User: A tyrosine on one strand of my target, the Bacillota stage 0 sporulation protein A homolog, sits beside a run of helices. How do mutations affect a 64-residue minibinder aimed there?

Target: MVVAPQMQCAWVEEYLRDQPGIEFVGCETAPHKAVEAAADVAPDVILLDVDFPDHNGSAVLAELKRKWPRKPAVIVLSERGEDEAVYEANHLGADYYLVKPVQDEVLIRRIRQMAALADGASLCSAIVEDCVRKKAVEYFERIGMPAHLKGYRYLIEALVFVVMDHSLANQVTKQLYPRVAKHFQTTPIRVERAIRNAIEITWERGNIAQVNQLFSYVDENRGKPTNSAFIAGMADIISLDLRR

Starting binder: SELRRRIEERLRRRFPEFVDDDDPAFEELVVFNFMKAVKFFGLDDFTLEQLREFLESLRRILGR

Co-folded model of the target and the binder:
């Protein structure tokens, strides 16, 4: 879907018409109607031209992302290439920003990339989540958590969820375990038990020196942590590592 | 702003394999998304190791 002045809409419609794998589903030339138009057509990608003479394109972007924070993806088109404009669009949740004039091949490539992301995740979110998984594997290797345990895989995804949303560390039973369970098509009780077992085996058979060194960032004076304490502590360690 | 320029400079100087791609708009994609990641963690600057790890994950997700 395109939200742009009439001339830009006509240009984009003609160009996209013949592109394999891309369907032009409509154009909205009235920026205040962008949210209603998006609701009607339910697009995968919105091209938002913010250069309307009498309207704030940033306000349209903010409204679209407030209502639909993940899908549709919003690619901003603008004549403004200065850092303040790009930063503002990024802060308001734009999925990408293209400075006009845009090369036709670049536009098509970015439309396809944004539409292809799993679960409507932004490219940035997918990259950060992959970084979290990599760090979690490295730390589990250091502490000697056996990779064949079901709790190993459950903990990886639990840590991804908590690094992306720290509030989940205080809501393990009500929110975290159900989300992990849904991801692996199992039950929250099985997730909880498998995680507890993996932590217990790690404390019994793991690398005691590494466990003690690593958990100096959490209160470990009482030995084996609870599931919640381990998850919160490890998520904090990973978050600090990614900030470093 | 200044963060964008620092990312572009470090990317060109330390990771030229990601800049010399036949897709010059790819550098802009990298910069845009790395700025998002830096701001996600509440930072106003970054390290070379953070940029390297980000680039490695980006390549893996995009299939090179």
């Amino acid at each position: 879907m395109v939200v742009a002045p009439q001339m830009q809409c006509a240009w984009v419609e003609e160009y996209l018409r013949d592109q394999p794998g891309i369907e032009f589903v409509g154009c909205e030339t009235a920026p205040h109607k962008a949210v209603e138009a998006a609701a009607d057509v339910a697009p995968d990608v919105i091209l938002l031209d913010v250069d309307f003479p009498d309207h704030n394109g940033s306000a349209v972007l903010a409204e679209l992302k407030r209502k639909w924070p993940r899908k549709p993806a919003v690619i901003v088109l603008s004549e403004r290439g200065e850092d303040e404009a790009v930063y503002e669009a990024n802060h308001l949740g734009a999925d990408y920003y293209l400075v006009k004039p845009v090369q036709d091949e670049v536009l098509i490539r970015r439309i396809r990339q944004m539409a292809a992301l799993a679960d409507g995740a932004s490219l940035c979110s997918a990259i950060v989540e992959d970084c979290v998984r990599k760090k979690a594997v490295e730390y589990f290797e250091r502490i000697g958590m056996p990779a064949h345990l079901k709790g190993y895989r459950y903990l990886i995804e639990a840590l991804v969820f908590v690094v992306m949303d720290h509030s989940l560390a205080n809501q393990v039973t009500k929110q975290l375990y159900p989300r992990v369970a849904k991801h692996f098509q199992t039950t929250p009780i099985r997730v909880e038990r498998a995680i507890r077992n993996a932590i217990e085996i790690t404390w019994e058979r793991g690398n005691i020196a590494q466990v003690n060194q690593l958990f100096s960032y959490v209160d470990e004076n009482r030995g084996k942590p609870t599931n919640s304490a381990f998850i919160a502590g490890m998520a904090d360690i990973i978050s600090l590592d990614l900030r470093r | 702003s200044e963060l964008r320029r620092r990312i572009e400079e470090r990317l060109r100087r330390r990771f030229p394999e990601f800049v010399d791609d036949d897709d010059p708009a790819f550098e802009e994609l990298v910069v845009f998304n790395f700025m998002k990641a830096v701001k996600f963690f509440g930072l106003d600057d970054f390290t070379l190791e953070q940029l390297r790890e980000f680039l490695e994950s980006l390549r893996r997700i995009l299939g090179r």

Expert: The structures and outcomes here all come from prediction, with no binding measured. Each mutant is compared with the baseline, the best design so far. Mutations are in the binder, and the residues they contact are the target's.

User: Take R5S/Q50P/E53R. R5 has no steady contact, Q50 hydrogen-bonds to the backbone of target L242, R243 and R244, and E53 pairs with K135. Upgrade or downgrade?

Expert: A large predicted downgrade, with no reliable pose. Proline may disrupt the third helix, and arginine may repel K135, but neither is tested alone.

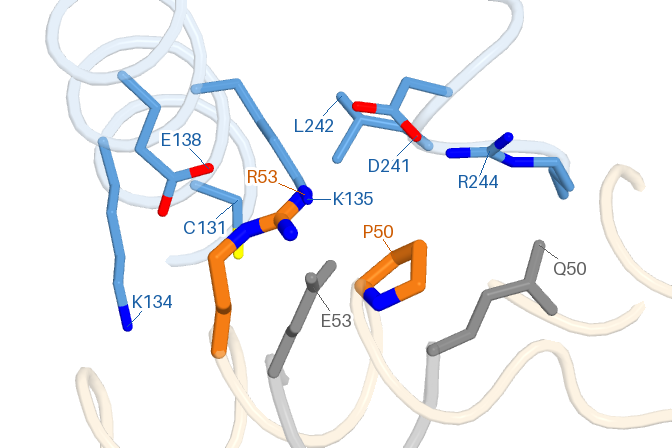
Q50P/E53R overlaid on the baseline pose near target K135 and R244, with old side chains gray, new ones orange and target residues blue. The close-ups each come from a single predicted structure, whose polar contacts are dashed; the text counts only contacts that most of the models share.

User: L29, in the second helix, rests against target Y96, R110 and L123. Does L29V weaken predicted binding?

Expert: Yes, severely, leaving no convincing placement. Valine is probably too short to fill that space, and it suits helices less well.

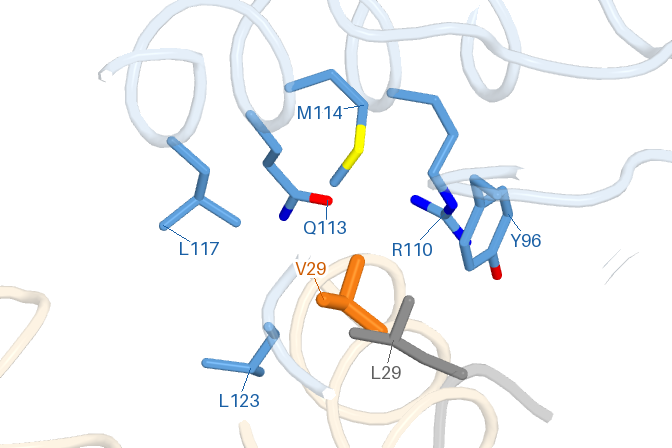
L29V beside target Y96, R110 and L123.

User: E28 grazes target Y96, while F41 contacts V128, L242 and R243. Is E28R/F41W likely to be harmful?

Expert: No, likely beneficial, and it becomes the baseline. The pose shifts: R28 forms a salt bridge with target D83, hydrogen-bonds to the G81 backbone and lies against V86. W41 keeps L242 and the backbone bond to R243. Pairing with an acidic residue plausibly helps, though the two mutations share the credit.

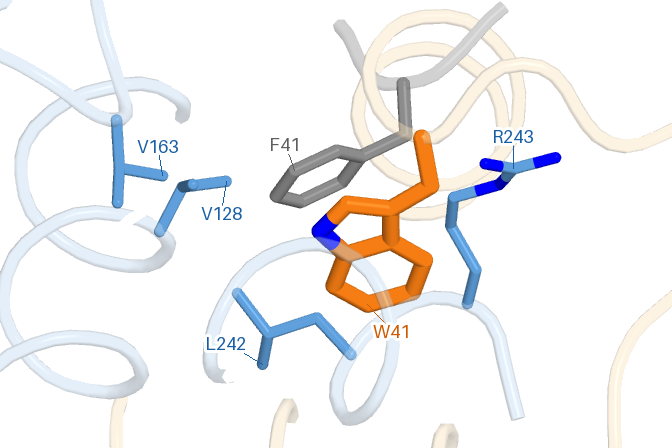
F41W with target V128, V163, L242 and R243.

User: Suppose D23L/L58K were introduced. D23 now hydrogen-bonds to target Y96 and pairs with R110, and L58 touches I127. What would happen?

Expert: Binding would probably weaken sharply, and no dependable pose emerges. Leucine cannot make those polar bonds, and lysine brings charge to a nonpolar contact; either could be responsible.

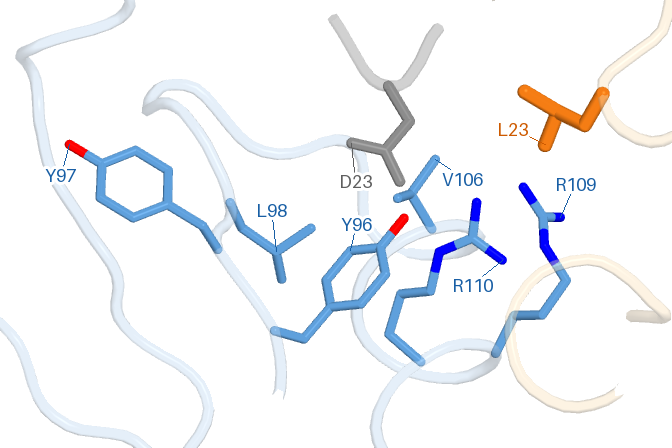
D23L overlaid on the baseline pose near target Y96 and R110.

User: F32 contacts target V86, Y87 and N90, A37 just brushes C124 and V128, and F40 meets V128 and M164. Is F32W/A37Y/F40W an upgrade or a downgrade?

Expert: A large predicted upgrade, and all three are carried forward. Y37 reaches target I127, V128 and C131, W32 rests on N90, and W40 keeps the old partners. Larger rings may cover more nonpolar surface, but their individual contributions are unknown.

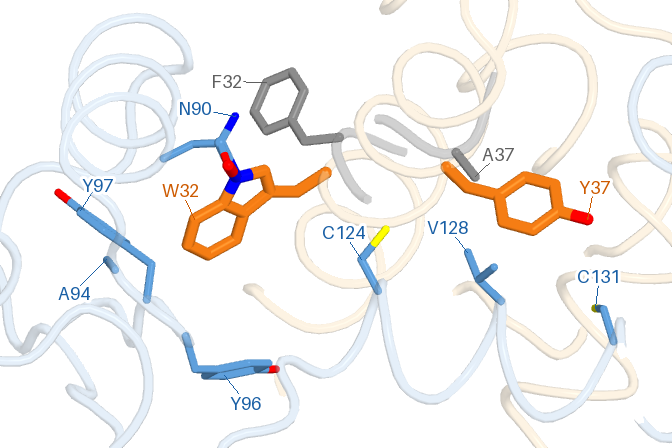
F32W and A37Y near target N90, V128 and C131.

User: L43, in a loop, leans on target R243. Does L43Y weaken binding?

Expert: Yes, greatly, in the prediction. Tyrosine still leans on R243, so the contacts don't explain the drop.

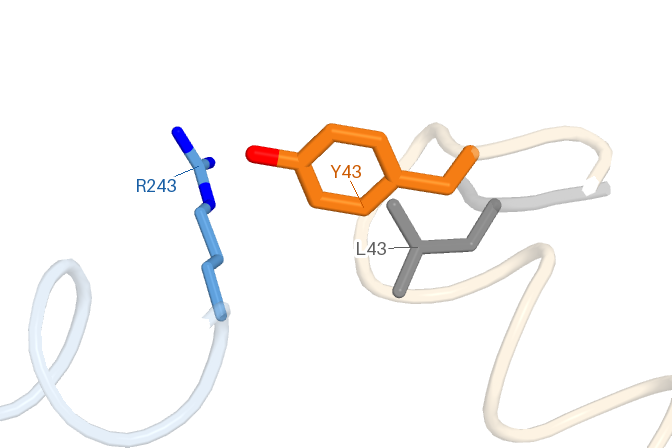
L43Y next to target R243.

User: L29 sits against target Y96 and L123, and L62 touches Q113, with a backbone hydrogen bond to it. Is L29W/L62T likely to be harmful?

Expert: Yes, likely very harmful; the binder has no clear placement. Tryptophan may be too bulky there, or threonine may cover Q113 poorly.

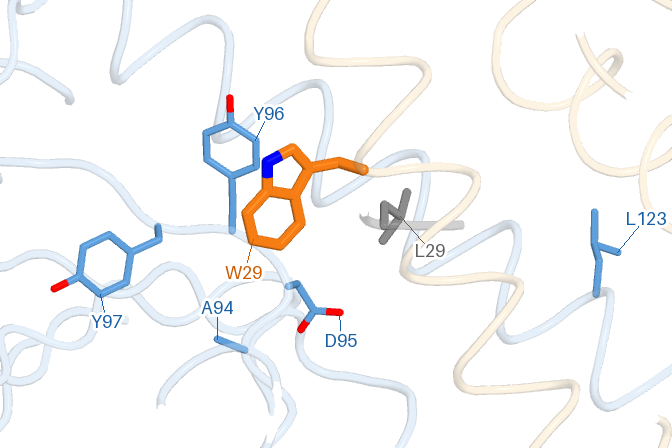
L29W near target Y96 and L123.

User: Y37 spans target I127, V128 and C131, and W40 covers V128 and M164. What would Y37V/W40Y do?

Expert: It would probably weaken binding a great deal. V37 reaches only V128, Y40 keeps both partners, and binder W41 loses target S239. Reduced coverage is a plausible cause, though the mutations aren't separated.

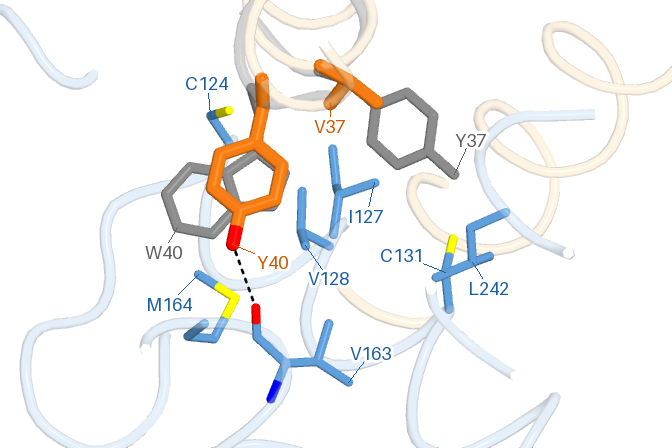
Y37V/W40Y with target I127, V128, C131 and M164.

User: R28 bonds to target G81 and D83, N33 touches L123, and Q50 bonds to the backbone from L242 to R244. Is R28H/N33S/Q50L an upgrade or a downgrade?

Expert: A steep predicted downgrade, without a trustworthy pose. Histidine is shorter than arginine and mostly neutral, serine offers less surface, and leucine's side chain cannot hydrogen-bond. Any of these could matter.

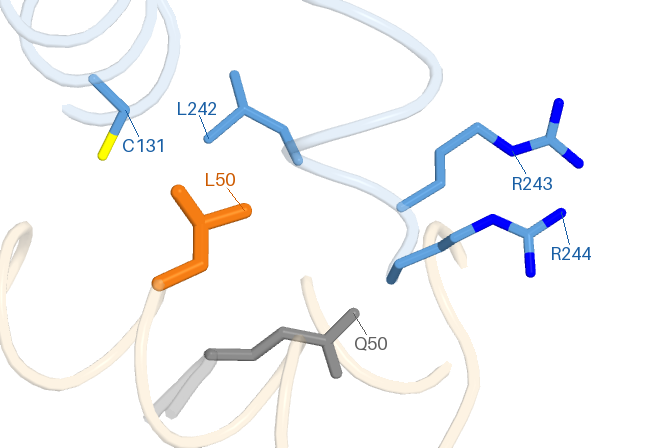
Q50L overlaid on the baseline pose near target L242, R243 and R244.

User: R4, in the first helix, lies against target Y87, and W32 against N90. Does R4L/W32T weaken binding?

Expert: Yes, heavily by prediction, and the pose becomes uncertain. Both replacements are smaller and may leave that target helix poorly covered.

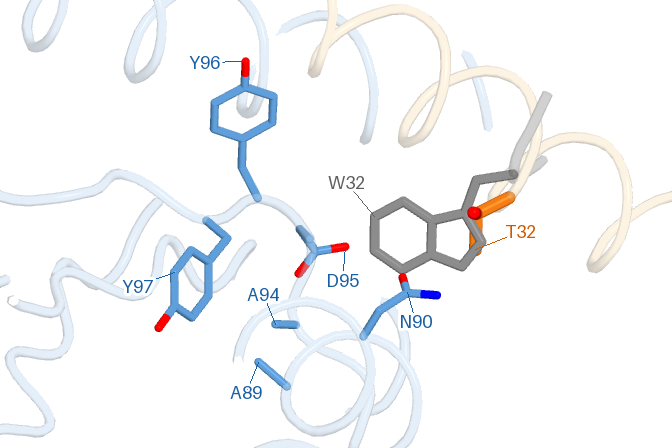
W32T near target N90 and Y97.

User: R28 pairs with target D83 and R60 with D130, though R60 also lies near the positive K134. K39 has no lasting contact. Is R28K/K39L/R60Q likely to be harmful?

Expert: Yes, likely very harmful, with no credible pose. Lysine keeps the charge but may miss arginine's hydrogen bonds, while glutamine cannot form the D130 salt bridge. The cause isn't isolated.

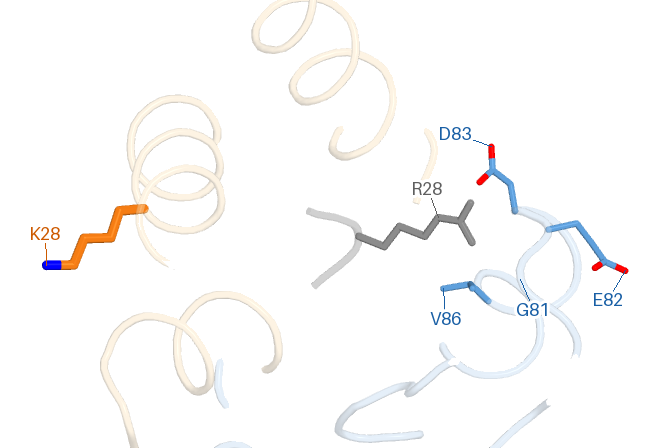
R28K overlaid on the baseline pose near target G81, D83 and V86.

User: Suppose R4Y were introduced alone, replacing the arginine against target Y87. What would happen?

Expert: Binding would probably weaken. Y4 leaves Y87 and only skims D83, while binder L29 trades target L123 for V86 and Y97. Arginine's flexible, charged side chain may suit this aromatic and acidic edge better.

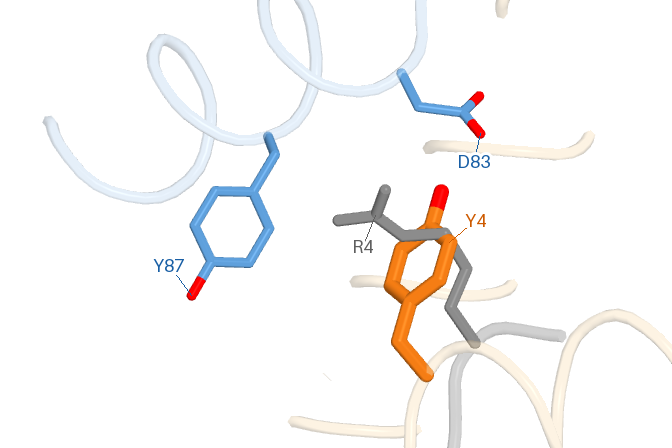
R4Y beside target D83 and Y87.

User: A25 touches target Y97, and N33 touches L123. Is A25Y/N33W an upgrade or a downgrade?

Expert: A major predicted downgrade. Y25 reaches target G81 and V99, and W33 adds Y96, but binder L29 loses L123. The added bulk may crowd out a useful contact.

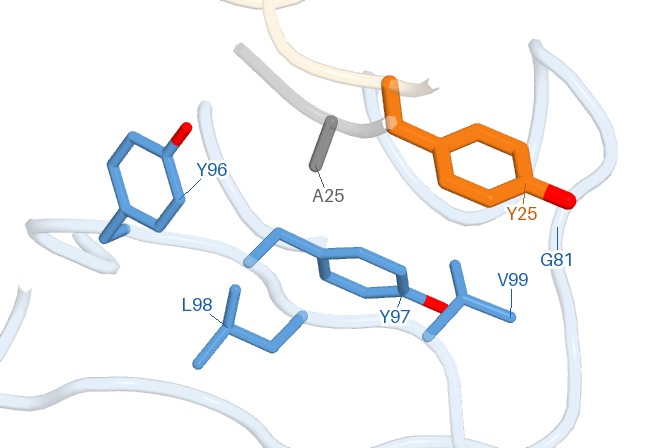
A25Y near target G81, Y97 and V99.

User: D23 bonds to target Y96 and R110, Y37 covers I127, V128 and C131, and L58 meets L123 and I127. Does D23L/Y37W/L58F weaken binding?

Expert: Yes, the predicted loss is large, and no firm pose remains. D23's polar bonds are again removed, but the bigger rings could also fit badly.

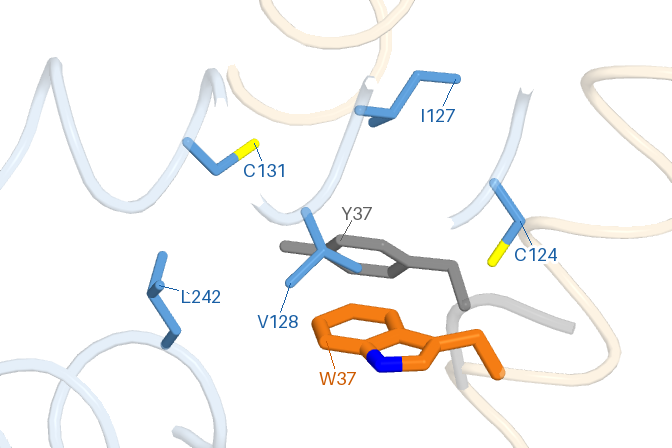
Y37W overlaid on the baseline pose near target I127, V128 and C131.

User: L29 still contacts target Y96 and L123. Is L29F likely to be harmful?

Expert: No, likely beneficial, and it joins the baseline. F29 keeps both partners and adds target M114. Binder W40 gains target C124, although K36, Y37 and Q50 each give up some contact. Phenylalanine seems to fill a space that valine underfills; tryptophan, tried only with L62T, may overfill it.

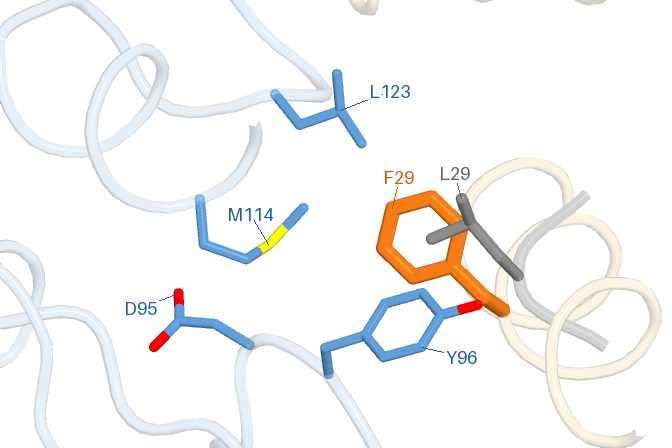
L29F among target Y96, M114 and L123.

User: G42 grazes target R243, L58 contacts L123 and I127, and I61 contacts A126 and I127. What would G42D/L58F/I61V do?

Expert: It would probably weaken binding substantially. D42 and F58 hold no steady contact, V61 moves to target L117, and binder W40, W41 and L43 lose contacts too. The third helix may need its original shapes, or the loop its flexible glycine.

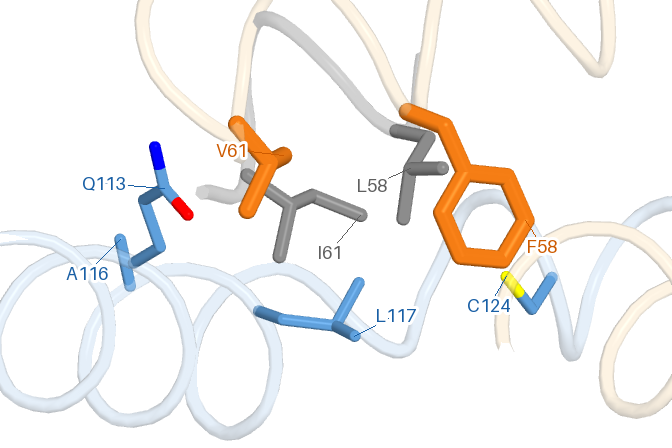
L58F/I61V near target Q113 and L117, with the baseline binder overlaid on the mutant's pose.

User: L62 rests on target Q113 and bonds to it through the backbone. Is L62K an upgrade or a downgrade?

Expert: A large predicted downgrade, with no reliable placement. Lysine could make the same backbone bond, so the side chain probably matters. Leucine may suit the nearby nonpolar M114 and L117 better than a charged or polar group.

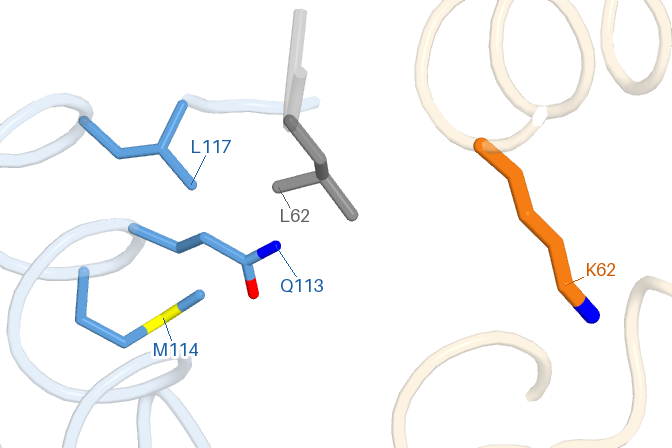
L62K overlaid on the baseline pose near target Q113, M114 and L117.

User: Which design comes out best, and what does this target want?

Expert: The best carries E28R/L29F/F32W/A37Y/F40W/F41W. It is predicted to bind far better than the start, with a confidently modelled interface.

Final binder: SELRRRIEERLRRRFPEFVDDDDPAFERFVVWNFMKYVKWWGLDDFTLEQLREFLESLRRILGR

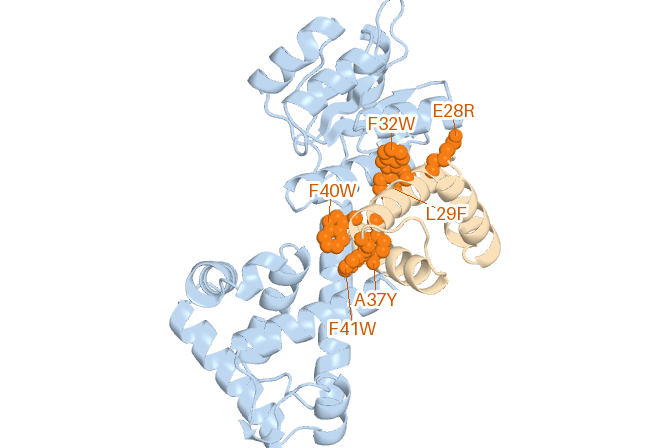
The final complex, with the target pale blue, the binder pale orange and side chains changed from the start as orange spheres.

The predictions favor aromatic residues along the binder's second helix. F29 fits among target Y96, M114 and L123, and is the only gain shown by a single mutation. W32 lies on target Y87, N90 and H91, while Y37, W40 and W41 cover the patch around V128. In the third helix, aliphatic L58 and I61 meet target I127, and L62 meets Q113.

Around this core, the favored design matches charges: binder R28 with target D83, D23 with R110, E53 with K135, E56 with K134, and R60 with D130. Binder Q50 hydrogen-bonds to the target's terminal backbone.

Single mutations argue against valine at binder position 29, tyrosine at 4 or 43, and lysine at 62. With less certainty, the combined mutants argue against removing the polar bonds, shrinking the aromatics, or adding bulk at 25, 33 and 58.